User: The target is cytochrome C from Alphaproteobacteria.

Target sequence: MKKRNPQKNTMITLIILSVTPFMLCPYGFAGDREVYLKNCGVCHTLSPSAARRQGPPLNQIIGRKAGSIKDFPYSDGLRSADWQWSAKTLDRWLENPQGMVPDSYMMYSEKDAKIRQQIIKFLSSNPSS

Starting nanobody, numbered sequentially: QVQLVESGGGLVQPGGSLRLSCAASGFPLNTLTMSWVRQAPGEGFEWVSSIFPKGPTLDGDSAKGRFTTSRDDAKNTLYLQMSNLQPEDTGVYYCATLIKLRSGSSVFSWGQGTQVTVSS

Predicted structure:
């Protein structure tokens, strides 16, 4: 039986092996960036000028009104949402998007709170790419 | 068990057309967001397009105006109609989706891909 194609785990191994002393500020971003890219990067971009992907761009997402990217085909529930993205709303969203917005098109969910916090910490740092 | 099998690739001249197919088994195709993704030689993956469960499509910048994504629910098959192909479109094309595991985590599922080569 063929393995699933392809795996994006290679970057994780290289980054981990190259970091001996851990500086809280920059190396925290490096580890959190890898977790973000593994789980989110195929569907989302961090650059407003980058080519569009399956999900809306996530640059500067903290404080953004949910469902607000122009010309993106959100589900009706997300388009009518009345909240802004914050660490709290992102945590609930990442844990169960369909629990928060039943008609959501985002199928990714993450039950591991440590992984959710790494993603949220990375997004809260206002990354550019 | 989820399985995705891409087909329909081949060698075409610039300006030519191809229709790619992705046969899905183990799940109804119209219950998940389905995507086309490609990888050029020596490059990373590029998202080409998606079709959402309720029908709208979203195209990447490289696909706009040239590629059309559709599905046939009776055949459980996703299609990519490509026209006006250029050498920059050369690569392996995959259909892809996120599958939710019983653990509650999600994993990206891809087929083995189909090769598209555009050269004169």
């Amino acid at each position: 039986m063929k393995k699933r194609n392809p795996q994006k785990n290679t970057m994780i191994t290289l980054i981990i092996l190259s970091v001996t002393p851990f500086m809280l500020c920059p190396y925290g971003f490096a580890g959190d960036r890898e977790v973000y890219l593994k789980n989110c990067g195929v569907c989302h971009t961090l650059s407003p000028s980058a080519a569009r992907r399956q999900g809306p761009p996530l640059n500067q997402i903290i404080g953004r009104k949910a469902g607000s990217i122009k010309d993106f085909p959100y589900s009706d529930g997300l388009r009518s949402a009345d909240w802004q993205w914050s660490a709290k709303t992102l945590d609930r969203w990442l844990e169960n998007p369909q629990g928060m917005v039943p008609d959501s098109y985002m199928m990714y969910s993450e039950k591991d709170a440590k992984i959710r916090q790494q993603i949220i910490k990375f997004l809260s740092s206002n990354p550019s790419s | 068990q989820v399985q995705l099998v891409e087909s329909g690739g081949g060698l075409v001249q610039p300006g030519g057309s191809l229709r790619l197919s992705c046969a899905a088994s183990g799940f109804p195709l119209n219950t998940l967001t389905m995507s086309w993704v490609r990888q050029a030689p020596g490059e990373g993956f590029e998202w080409v397009s998606s079709i959402f469960p309720k029908g709208p499509t979203l195209d990447g910048d490289s696909a706009k105006g040239r590629f059309t994504t559709s599905r046939d629910d009776a055949k459980n098959t996703l299609y990519l109609q490509m026209s006006n192909l250029q050498p920059e479109d050369t690569g392996v094309y995959y259909c892809a989706t996120l599958i939710k595991l019983r653990s509650g985590s999600s994993v990206f599922s891809w087929g083995q891909g189909t090769q598209v080569t555009v050269s004169s």

All structures and binding outcomes here come from computation, not measurement.

The first variant changes the binder's Leu32 to Phe in CDR1, Pro53 to Ala and Leu58 to Ile in CDR2, and Leu98 to Pro in CDR3. How does it fare?

Reply: The starting design has no reliable pose, so the old residues have no known contacts. The variant scores below it. It cannot be placed confidently either, leaving no structural explanation.

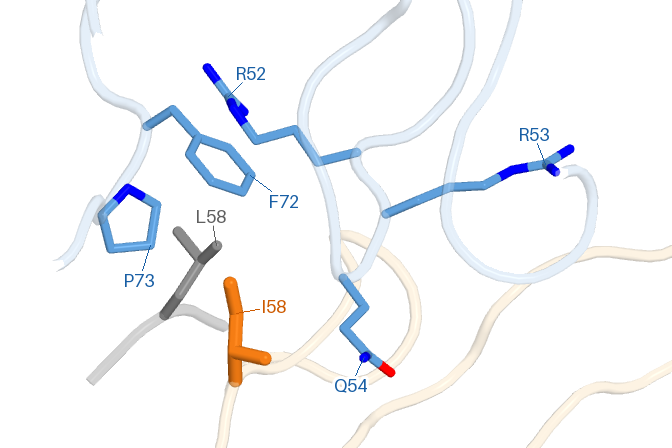
Leu58 to Ile near target Arg52, Arg53 and Phe72, with the old side chain gray, the new one orange and target residues blue. The close-ups each come from a single predicted structure, whose polar contacts are dashed; only those that persist from model to model count as bonds in the text.

User: What about Leu101 to Trp and Ser106 to Pro, both in CDR3?

Reply: Neither old residue has an established contact. This variant scores above the start and becomes the best design so far. Trp101 packs against target Asn39, Val42 and Tyr108, and forms a backbone hydrogen bond with target Ser109. Pro106 makes no steady contact. The broad indole may anchor the loop while proline stiffens it, though their contributions cannot be separated.

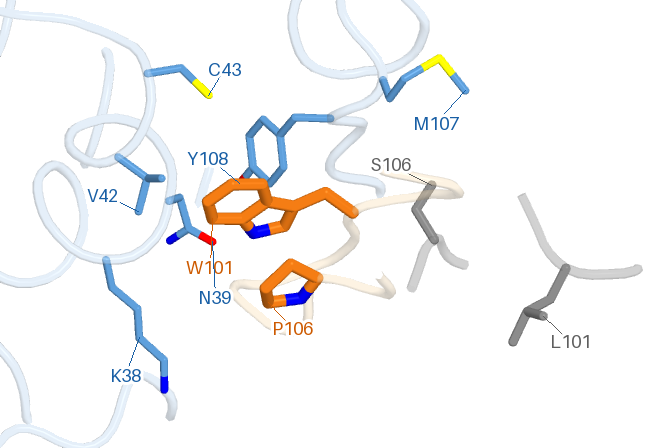
Leu101 to Trp and Ser106 to Pro, with the old binder overlaid on the new pose, near target Asn39, Val42 and Tyr108.

User: With those kept, what do Thr33 to Ile in CDR1 and Phe52 to Tyr in CDR2 do?

Reply: Thr33 grazes target Gln54 and Tyr105, while Phe52 rests on target Pro73 and Tyr105. The variant is superior by the score, so both edits carry forward. Ile33 packs on target Tyr105, and Tyr52 lies against target Gln54 and Pro73, hydrogen bonding to the Gln54 backbone. As the pose shifts, binder Trp47 loses its packing, but Trp101 adds a backbone bond to target Met107. A greasier side chain at 33 and an added hydroxyl at 52 plausibly suit this partly aromatic, partly polar patch.

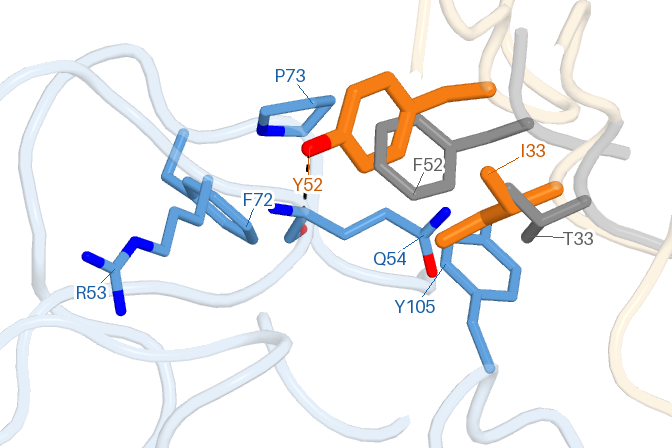
Phe52 to Tyr and Thr33 to Ile beside target Gln54, Pro73 and Tyr105.

User: And Ser103 to Ala with Gly104 to Glu, in CDR3?

Reply: Ser103 hydrogen bonds to target Glu110, and the Gly104 backbone to target Asn39. The pair scores below the best design so far. Ala103 has no steady contact, and Glu104 only brushes target Lys38. The binder shifts, gaining some packing elsewhere, but Trp101 loses target Val42 and its bond to Met107. Removing a hydroxyl and a flexible glycine may unsettle the loop.

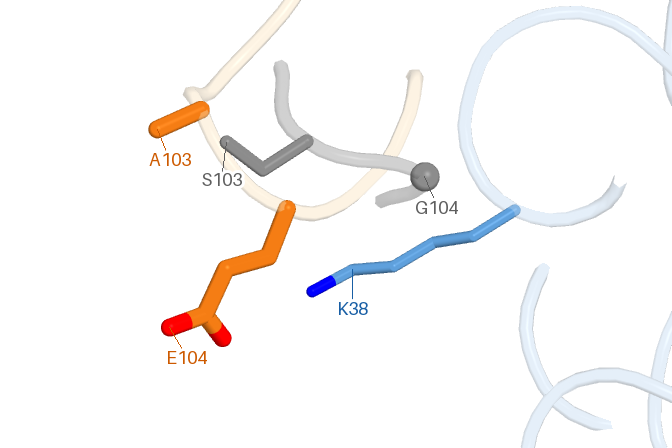
Ser103 to Ala and Gly104 to Glu, with the old binder overlaid on the new pose, near target Lys38.

User: Suppose Tyr52 goes to Trp and Gly104 to Ile?

Reply: Tyr52 contacts target Gln54 and Pro73, and Gly104 bonds to target Asn39. The result is far inferior by the score, with no dependable pose. Tryptophan lacks the hydroxyl, and branched isoleucine restricts the backbone, so either could be responsible.

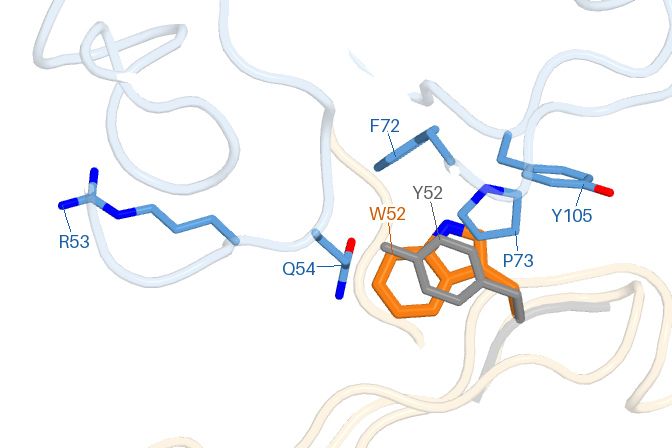
Tyr52 to Trp, overlaid on the earlier pose, near target Gln54, Pro73 and Tyr105.

User: How about Leu32 to Ile with Pro56 to Lys in CDR2?

Reply: Leu32 lightly touches target Met107, as Pro56 does target Pro73. This variant scores below the best design so far. Lys56 packs on target Pro73, but Ile32 has no steady partner, and in the shifted pose Trp101 loses its backbone bonds to target Met107 and Ser109. That loss probably outweighs the local gain.

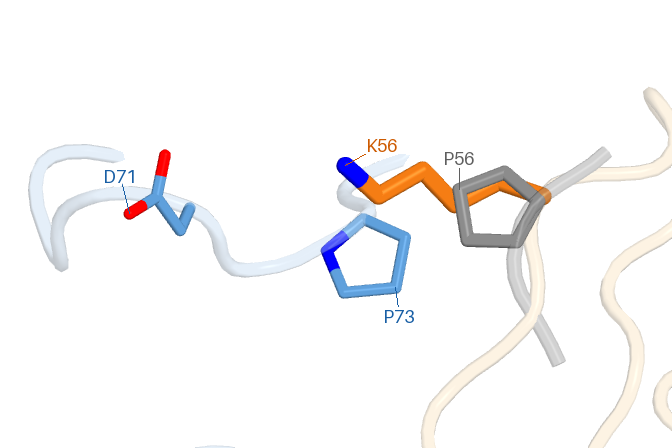
Pro56 to Lys beside target Asp71 and Pro73.

User: What happens with Ile33 to Phe and, in CDR2, Ser50 to Thr?

Reply: Ile33 sits against target Tyr105, and Ser50 just reaches target Gln54. By the score, the variant is inferior. Phe33 packs on target Gln54 instead of Tyr105, while Thr50 remains peripheral. The binder moves, and Trp101 loses target Val42 and its bond to Met107. The ring may be too bulky to sit where isoleucine does.

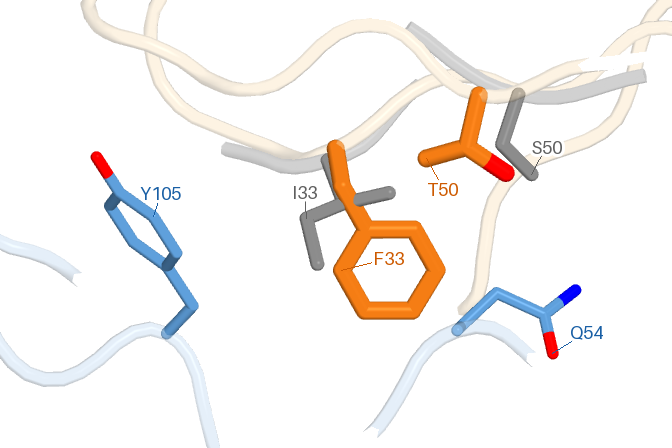
Ile33 to Phe and Ser50 to Thr near target Gln54 and Tyr105.

User: And Ser50 to Thr paired with Pro53 to Leu?

Reply: Ser50 skims target Gln54, and Pro53 packs on target Tyr105. This scores far below the best design so far and yields no trustworthy pose. Thr50 allows a pose in the previous variant, so suspicion falls on losing the proline, whose ring may both shape CDR2 and fit against the tyrosine.

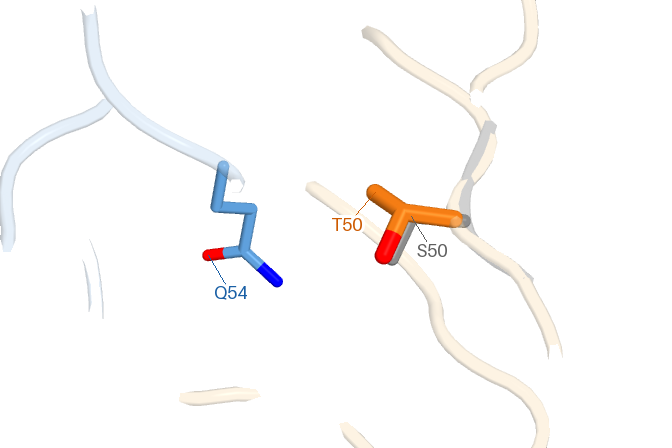
Ser50 to Thr, overlaid on the earlier pose, beside target Gln54.

User: What of Ile33 to Val with Leu58 to Ile?

Reply: Ile33 contacts target Tyr105, and Leu58 lies against target Arg52 and Arg53. The variant is far inferior by the score, and its placement is uncertain. Valine shortens one contact residue, while isoleucine moves the other's branch closer to the backbone. Either might spoil a close fit.

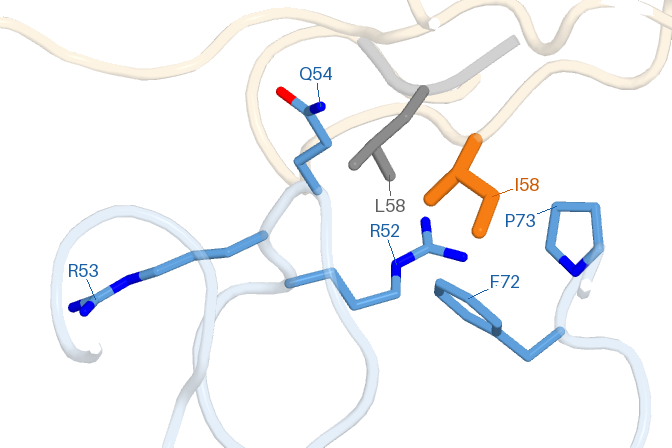
Leu58 to Ile near target Arg52, Arg53 and Phe72.

User: How do Tyr52 to Gly and Trp101 to Ser fare?

Reply: Tyr52 engages target Gln54 and Pro73. Trp101 packs on target Val42 and Tyr108, with backbone bonds to Met107 and Ser109. The variant scores far below the best design so far. No reliable pose remains, probably because both loops lose a large aromatic surface at once.

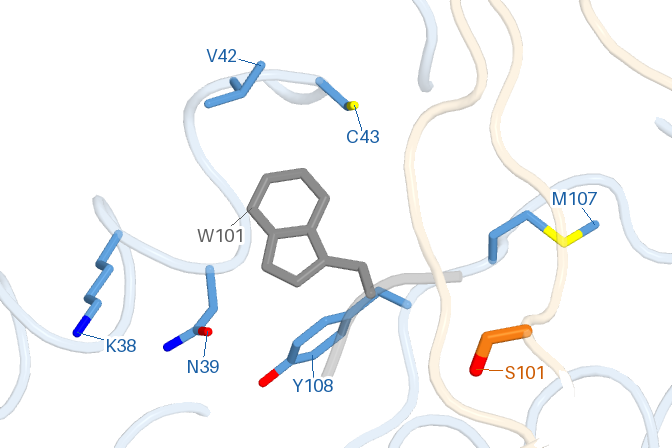
Trp101 to Ser, overlaid on the earlier pose, near target Val42, Met107 and Tyr108.

User: What about Leu32 to Val, Ile33 to Tyr, Leu58 to Lys and Trp101 to Tyr?

Reply: On the target, Leu32 grazes Met107, Ile33 meets Tyr105, Leu58 meets Arg52 and Arg53, and Trp101 lies along Val42 and Met107 through Ser109. This set is far inferior by the score and cannot be placed with confidence. Lysine beside two arginines could be repelled, and tyrosine may crowd position 33, but no single cause is isolated.

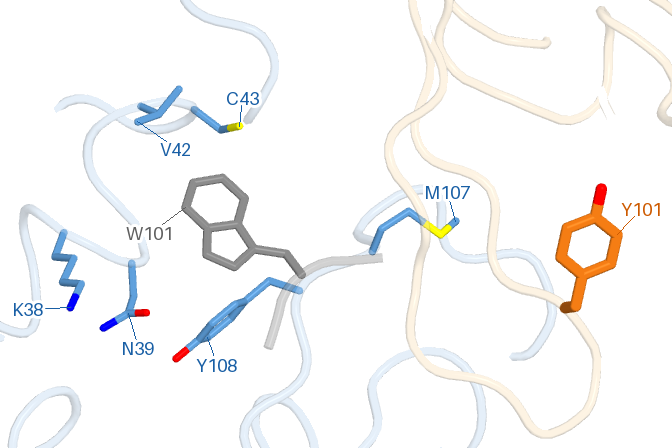
Trp101 to Tyr, overlaid on the earlier pose, near target Val42, Met107 and Tyr108.

User: And Tyr52 to Asn with Leu98 to Phe?

Reply: Tyr52 bonds to the backbone of target Gln54, and Leu98 packs on target Met107. The pair scores far below the best design so far, without a dependable pose. Asparagine can hydrogen bond but lacks tyrosine's reach and ring, and phenylalanine may fit poorly against the methionine.

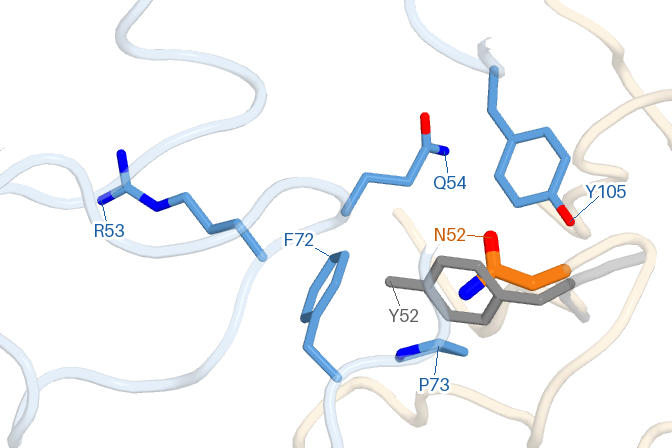
Tyr52 to Asn, overlaid on the earlier pose, near target Gln54, Pro73 and Tyr105.

User: What follows from Leu32 to Val plus, in CDR3, Ile99 to Leu, Lys100 to Pro and Arg102 to Ser?

Reply: Leu32, Ile99 and Lys100 only brush target Met107, and Arg102 skims target Ser109 and Glu110. The variant scores above the best design so far and replaces it. Ser102 hydrogen bonds to the backbone of target Ser109, and Leu99 packs on target Arg4. Pro100 still only grazes target Met107, and Val32 has no steady contact. The pose shifts, adding packing of Trp101 on target Met107, Pro106 on target Val42 and framework Trp110 on target Asn5. A stiffer, less positively charged loop may settle more closely, though the credit belongs to the set.

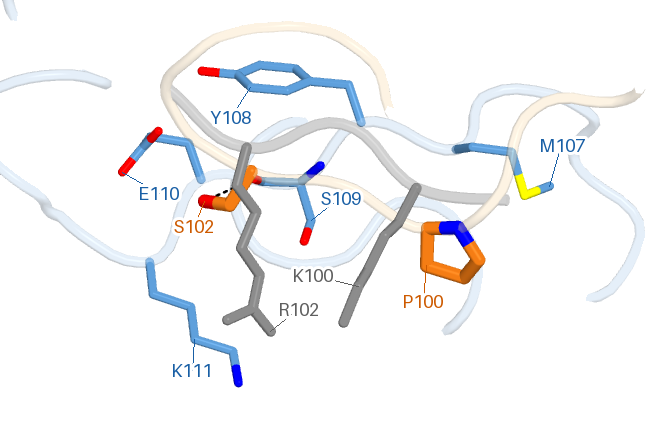
Arg102 to Ser and Lys100 to Pro, with the old binder overlaid on the new pose, near target Met107, Ser109 and Glu110.

User: From there, what about Ser35 to Arg in CDR1, with Leu98 to Phe, Gly104 to Arg and Phe108 to Leu in CDR3?

Reply: Ser35 hydrogen bonds to target Gln54, and Leu98 rests on target Met107. Gly104 lightly touches target Lys38 and Asn39, and Phe108 the target's N-terminal stretch. By the score, this is far inferior, and no reliable pose emerges. Arginines replacing two tiny residues could crowd the interface, among other possible causes.

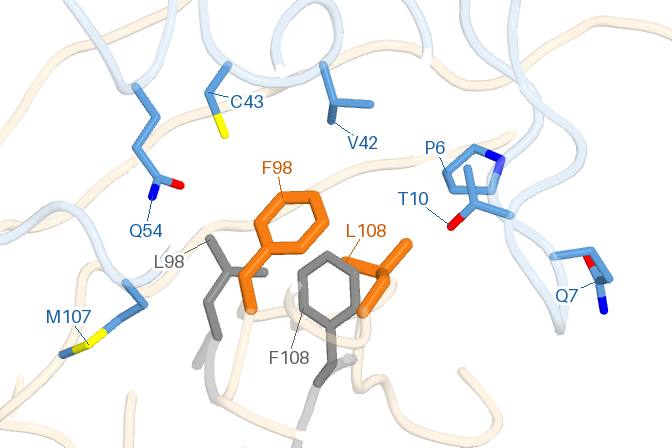
Leu98 to Phe and Phe108 to Leu near target Val42, Cys43 and Met107.

User: And Leu98 to Tyr with Leu99 to Asp?

Reply: These leucines pack on target Met107 and Arg4, respectively. The variant scores far below the best design so far, with its placement unresolved. Aspartate could in principle pair with the arginine, but gives up hydrophobic surface. Both variants with Phe98 also lose their pose, suggesting that a ring fits poorly here.

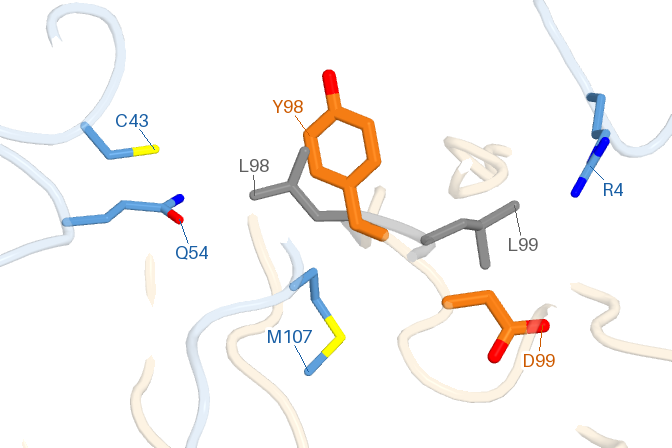
Leu98 to Tyr and Leu99 to Asp, overlaid on the earlier pose, near target Arg4 and Met107.

User: What do Ile33 to Val and Ser35 to Asn do?

Reply: Ile33 now packs on target Gln54 and Tyr105, and Ser35 hydrogen bonds to that glutamine. The variant is far superior by the score, and both edits are kept. Val33 and Asn35 preserve those contacts while the pose shifts. Binder Trp47 gains target Arg53, Leu58 trades target Arg53 for Phe72, and Leu98 gains target Tyr108. Ser50 loses a bond to target Gln54, and Trp101 its packing on target Met107.

A smaller residue at 33 and a longer polar one at 35 may seat the glutamine better together. Val33 also appears in a much poorer variant, alongside Ile58, so its effect may depend on context, or Ile58 may be the problem there.

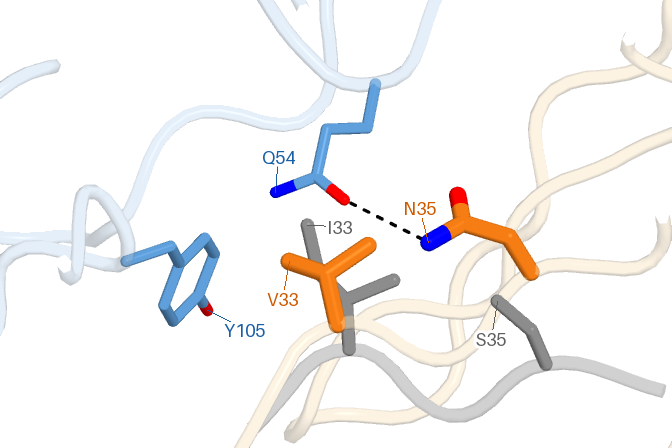
Ile33 to Val and Ser35 to Asn beside target Gln54 and Tyr105.

User: Which design is best overall?

Reply: That variant, which scores far above the start and has a confidently predicted interface.

Final sequence: QVQLVESGGGLVQPGGSLRLSCAASGFPLNTVVMNWVRQAPGEGFEWVSSIYPKGPTLDGDSAKGRFTTSRDDAKNTLYLQMSNLQPEDTGVYYCATLLPWSSGSPVFSWGQGTQVTVSS

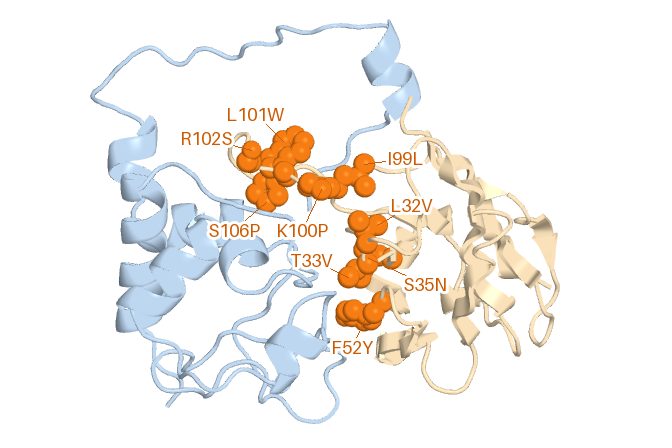
The whole final complex, with the target pale blue, the binder pale orange and side chains that differ from the start as orange spheres.

User: What does this target want from a binder?

Reply: The predictions favor compact aliphatic residues and well-placed hydrogen bonds around target Gln54 and Tyr105. Binder Val33 packs on both, Asn35 bonds to the glutamine, and Pro53 rests on the tyrosine. Binder Tyr52 offers a hydroxyl suited to the target's Gln54 backbone and a ring for its Phe72, Pro73 and Tyr105. Nearby, binder Trp47, Pro56 and Leu58 add packing, and Lys54 forms a salt bridge with target Asp76.

In CDR3, they favor Leu98 and Pro100 against target Met107, and tryptophan at 101, its backbone paired with target Met107 and Ser109. Binder Ser102 meets target Lys111, Ser105 bonds to target Asn39, Pro106 packs on target Asn39 and Tyr108, and Phe108 covers target Val42 and Cys43.

Since every variant combines edits, the warnings are inferences. The predictions argue against aromatic rings at binder positions 33 and 98, against replacing Tyr52, Pro53, Leu58 or Trp101, and against large side chains in place of Gly104.